Interviewer: The target is a helix-turn-helix domain-containing protein from Staphylococcus.

Target sequence: METLNNILATNIRVAMAKENISITKLHLITGVARSSITDYRKGAVKQINLANLNKIANALNTKVSSLFLEGDSNGTNNHTTNQSGS

Starting nanobody, numbered sequentially: QVQLQESGGGLVQPGGSLRLSCSASGSISSIILIGWYRQALGKQRELVANIFSDGRTAYIDSVKGRFTISRDNAKNMVYLQMNSLKPEDTAVYFCNALAPDPENEDDADEYWGQGTQVTVSS

All structures and binding effects here are computed predictions, not measurements.

What happens with F to A at binder position 52?

Designer: F52, in CDR2, has no contacts to describe, because the starting nanobody has no reliable pose. The mutant ranks far better and becomes the best design so far. A52 rests against target L69, so the large ring may have kept the surfaces apart.

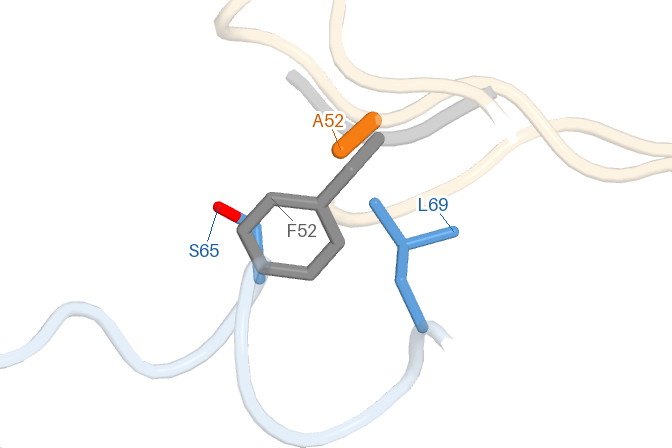
F to A at position 52 near target S65 and L69, with the old binder overlaid on the new pose, the old side chain gray, the new orange and target residues blue. Each close-up shows one of several predicted models, with close polar atoms joined by dashes; the description keeps to bonds found in a majority of the models.

Interviewer: Next, D to I at position 107?

Designer: D107, in CDR3, lies against target Q47. The modelled interaction gets stronger, and we keep the mutation. I107 retains that contact, although binder A108 loses a hydrogen bond to Q47. An uncharged side chain may pack there more easily than an acid, which resists shedding water.

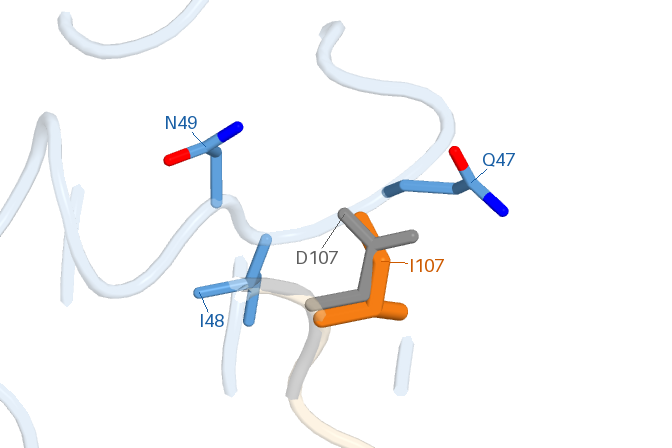
D to I at position 107, with target Q47, I48 and N49.

Interviewer: And E to S at position 105?

Designer: E105 only grazes target L50. The ranking holds about level, so E105 stays. Serine is just as peripheral, suggesting this side chain contributes little.

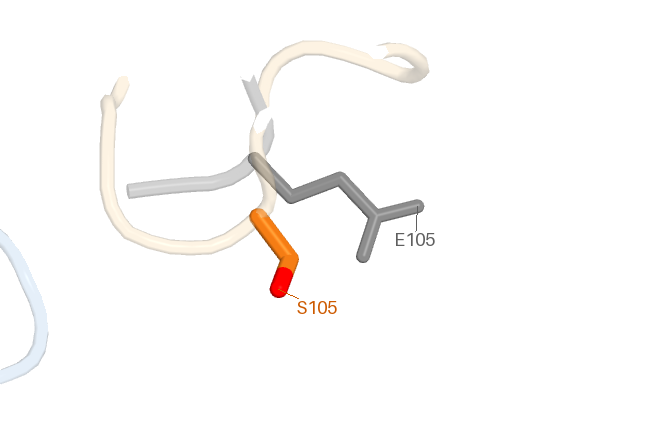
E to S at position 105, with no target residue near enough to draw.

Interviewer: What about P to D at position 100?

Designer: P100, in CDR3, packs against target L50. The mutation is predicted to be severely damaging. No reliable pose remains. Proline probably stiffens the loop while covering the leucine, and aspartate suits neither job.

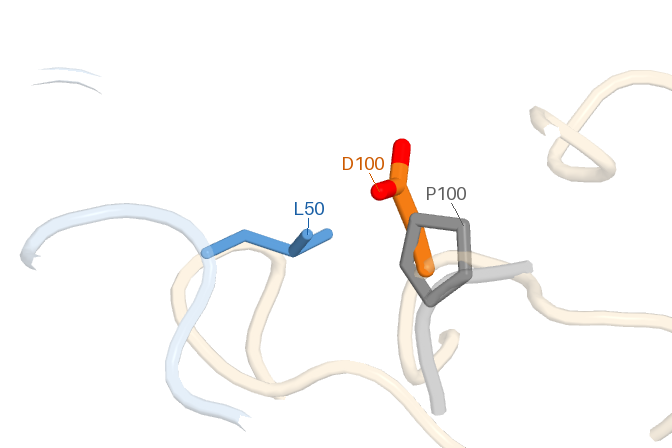
P to D at position 100, with target L50.

Interviewer: How about D to E at position 106 with E to I at position 110?

Designer: D106 makes a backbone hydrogen bond with target L50. E110, also in CDR3, hydrogen-bonds to the backbone of target M1 and packs against M1 and L4. The pair ranks far worse. The pose shifts, and E106 keeps its bond and reaches target A51. I110 still packs but cannot make glutamate's hydrogen bond, a possible cause, though neither mutation is isolated.

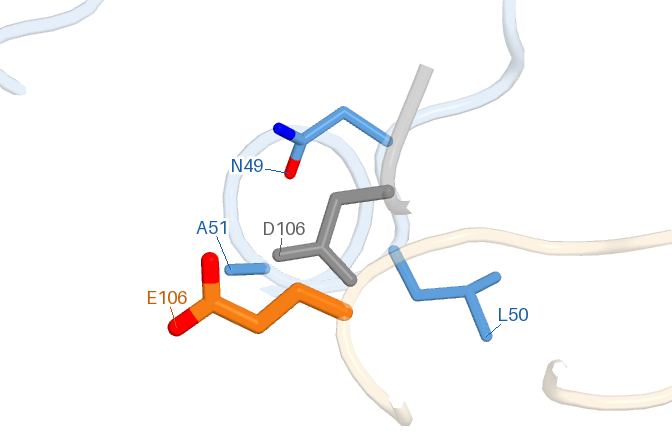
D to E at position 106, with target N49, L50 and A51.

Interviewer: Now R to N at position 56, D to L at position 106 and E to R at position 110?

Designer: R56, in CDR2, hydrogen-bonds to target S65 and S66 and packs against S66 and L69; D106 and E110 sit as before. This is expected to be a much weaker binder. In a shifted pose, L106 keeps its backbone bond, N56 merely brushes L69, and R110 packs only against L4. Hydrogen bonds vanish at two sites, so the cause is ambiguous.

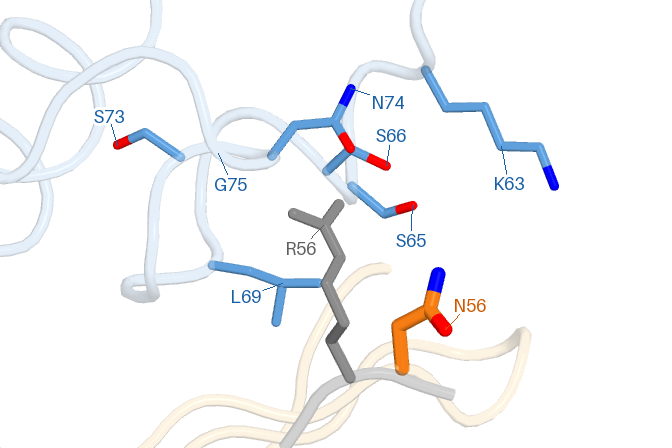
R to N at position 56, with target residues including S65, S66 and L69.

Interviewer: What does A to T at position 58 do alongside E to V at position 110?

Designer: A58, in CDR2, touches target L69 and E70, while E110 holds M1 and L4. The modelled interaction gets much weaker. T58 keeps both contacts, but V110 touches only M1, without the hydrogen bond. That loss is again a suspect, though threonine's bulk could matter too.

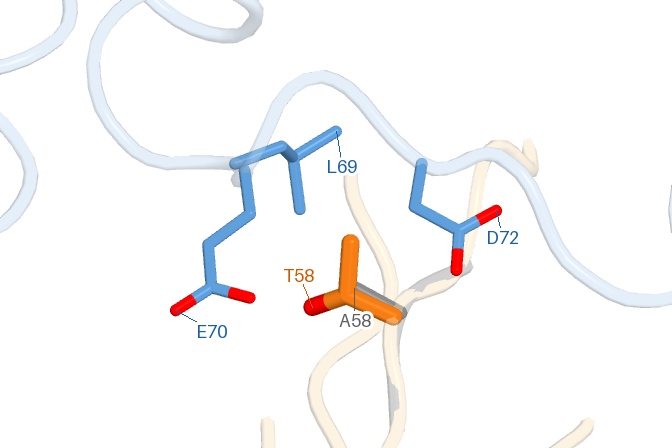
A to T at position 58 near target L69, E70 and D72, with the old binder overlaid on the new pose.

Interviewer: And L to F at position 98 with A to S at position 108?

Designer: L98, in CDR3, packs against target M1, L4 and F68. A108 touches target I48 and L50 and shares a backbone hydrogen bond with I48. Together the mutations rank far worse. F98 trades M1 for I48, while S108 gains a hydrogen bond to I48 but stops packing against it. Perhaps this nonpolar patch accommodates a ring or a hydroxyl poorly.

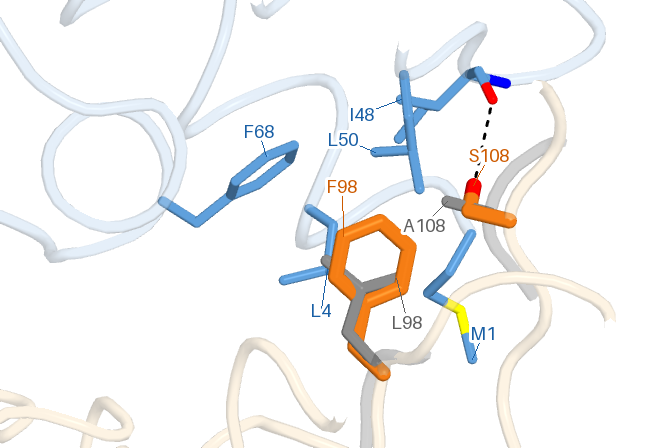
L to F at position 98 and A to S at position 108, with target M1, L4, I48, L50 and F68.

Interviewer: What about A to R at position 108 alone?

Designer: A108 sits against target I48 and L50, backbone to backbone with I48. Arginine is predicted to be highly damaging. The model finds no dependable pose, probably because a long, charged side chain cannot fit where the chains run so close.

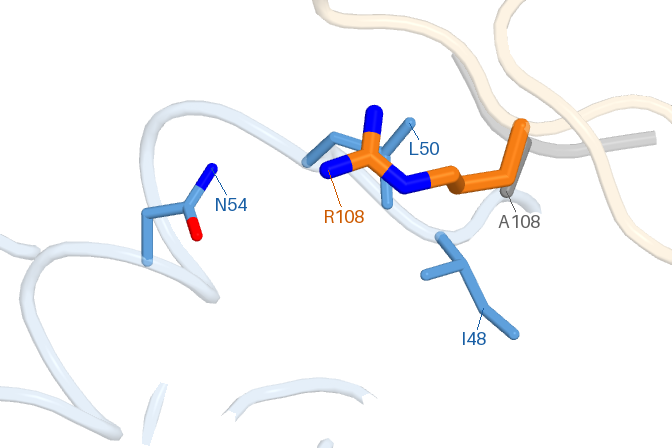
A to R at position 108, overlaid on the earlier design's pose, with target I48, L50 and N54.

Interviewer: And D to Q at position 106?

Designer: D106 bonds to target L50 through its backbone. Glutamine is predicted to be tolerated, with no real gain, so D106 stays. The bond survives, as in the other variants here, presumably because it needs no particular side chain.

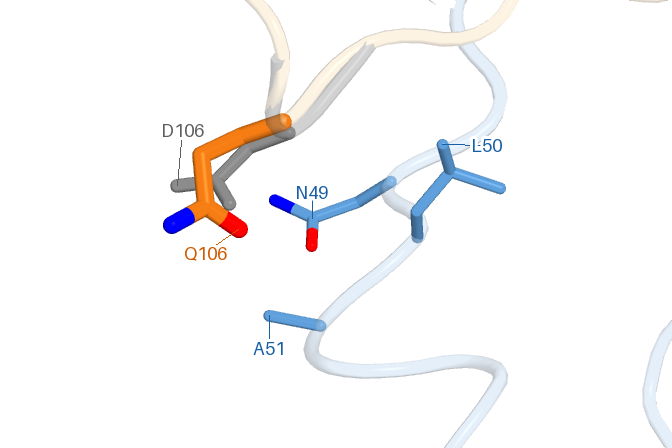
D to Q at position 106, with target N49, L50 and A51.

Interviewer: Then E to M at position 110?

Designer: E110 packs against target M1 and L4 and bonds to M1's backbone. The mutant ranks worse. Methionine preserves that packing but loses the bond, while binder Y37 and L98 lose contact with target T3 and M1, respectively. Every replacement here lacks that bond, suggesting glutamate's polar tip matters.

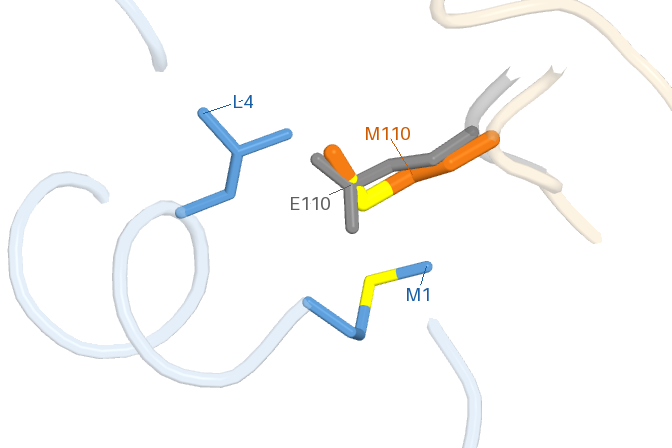
E to M at position 110, with target M1 and L4.

Interviewer: What of R to N at position 56 with D to I at position 101?

Designer: R56 bonds to target S65 and S66 and touches L69; D101, in CDR3, has no steady target contact. The pair is predicted to be advantageous, and both carry forward. N56 gives up the bonds, I101 makes no lasting contact, and binder D106 now touches target A51. These contacts don't readily explain the gain.

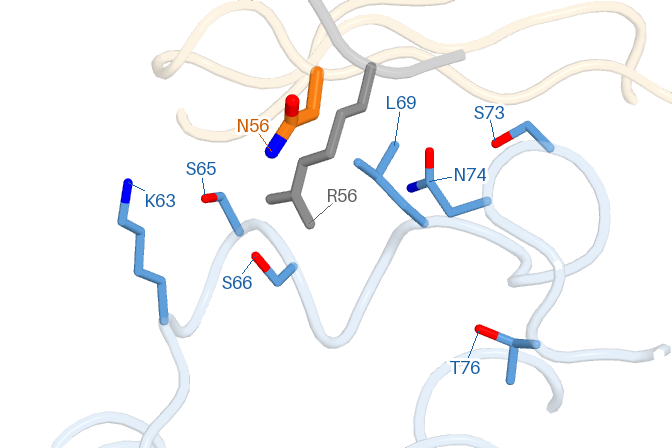
R to N at position 56, with target residues including S65, S66 and L69.

Interviewer: Next, I to M at position 34, I to G at position 107 and D to H at position 109?

Designer: I34, in CDR1, has no steady target contact, I107 packs against target Q47, and D109 grazes target M1. We expect a much weaker binder. M34 and H109 change little in their contacts, but G107 only skims Q47, I48 and L50. Lost packing and a looser loop are plausible causes, though not isolated.

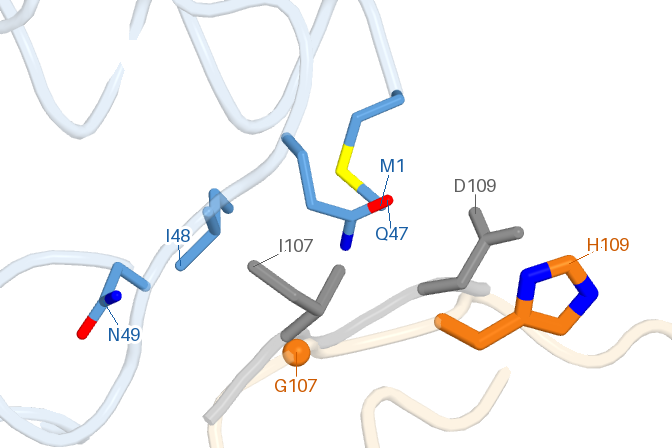
I to G at position 107 and D to H at position 109, with target M1, Q47, I48 and N49.

Interviewer: And L to I at position 33, N to R at position 56 and A to G at position 58?

Designer: L33, in CDR1, and A58 pack against target L69, which N56 only brushes. The modelled interaction strengthens, making this the best design so far. The pose shifts: I33 reaches target F68 as well as L69, and R56 regains its serine bonds, albeit near the like-charged target K63. Binder N50 now bonds to F68's backbone and touches L69, while A52 leaves L69. G58 makes little contact and may allow this reseating, but no mutation earns sole credit.

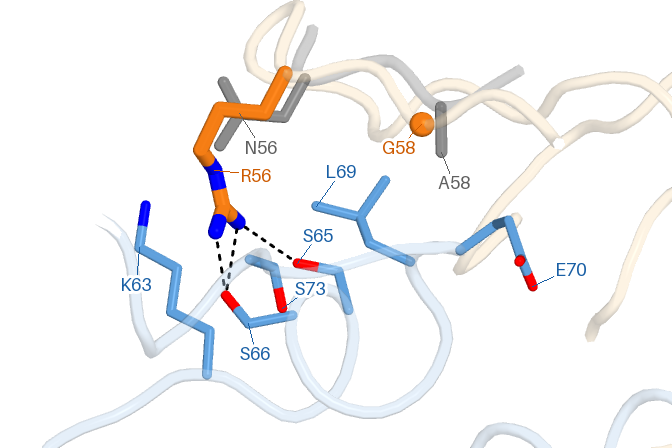
N to R at position 56 and A to G at position 58, with target residues including K63, S65, S66, L69 and E70.

Interviewer: How about I to G at position 51, G to T at position 58 and L to M at position 98?

Designer: I51, in CDR2, grazes target L69, and G58 grazes L69 and E70. L98 packs against target L4, I48 and F68. The combination ranks far worse. G51 remains marginal, T58 presses against L69 and E70, and M98 loses I48. Binder N50 loses its bonds to the F68 and E70 backbones. Threonine may displace that segment, though either other mutation could be responsible.

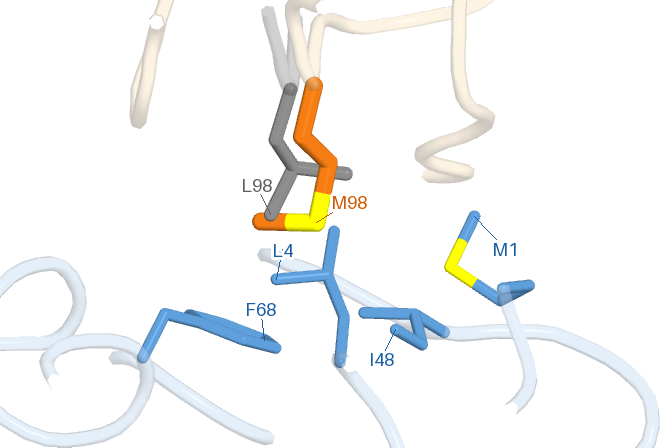
L to M at position 98, with target M1, L4, I48 and F68.

Interviewer: And R to S at position 56?

Designer: R56 bonds to target S65 and S66, touches L69 and lies near K63. The predicted interaction is essentially unchanged, so R56 stays. Serine loses the bonds and only brushes L69. Relief from K63's repulsion may compensate, or the bonds may be worth little.

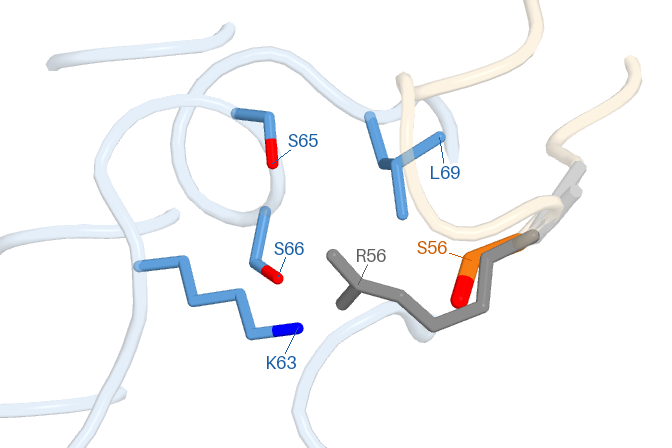
R to S at position 56, with target K63, S65, S66 and L69.

Interviewer: What about L to R at position 98?

Designer: L98 nestles among target L4, I48 and F68. Arginine ranks far worse. No reliable pose survives, probably because burying a charge in this hydrophobic patch is costly.

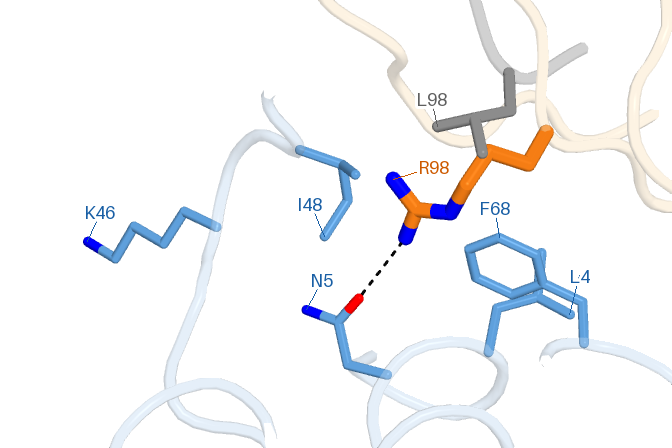
L to R at position 98, with target L4, N5, K46, I48 and F68.

Interviewer: Which design comes out best overall?

Designer: The one from round 14, which ranks far better than the start and has a confidently predicted interface. It carries I33, A52, G58, I101 and I107, with R56 restored.

Final sequence: QVQLQESGGGLVQPGGSLRLSCSASGSISSIIIIGWYRQALGKQRELVANIASDGRTGYIDSVKGRFTISRDNAKNMVYLQMNSLKPEDTAVYFCNALAPIPENEDIADEYWGQGTQVTVSS

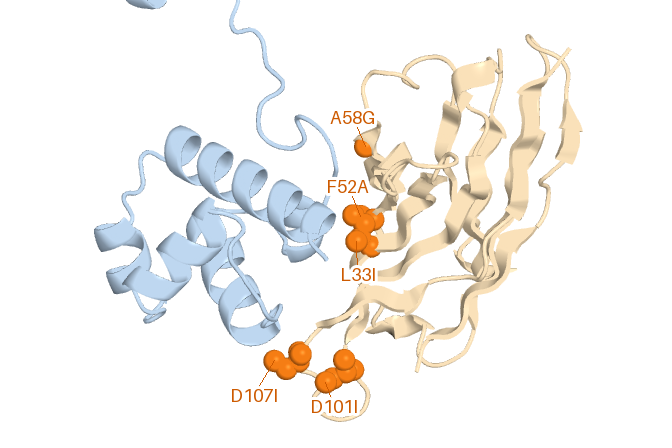
The final complex, with the target pale blue, the binder pale orange and side chains differing from the start as orange spheres.

Interviewer: So what does this target want from a binder?

Designer: The predictions favor nonpolar cover for target L4, I48, L50 and F68, supplied by binder L98, P100 and a small A108. They favor backbone pairing through binder positions 106 and 108, isoleucine at 107 against target Q47, and glutamate at 110 to bond with target M1.

Around target F68, L69 and E70, they favor alanine over phenylalanine at binder position 52 and, less certainly, I33, a small residue at 58 and N50's hydrogen bonds. Binder positions 56, 105 and 106 tolerate some side-chain changes. The predictions argue against arginine at 98 or 108, aspartate at 100, and replacing E110.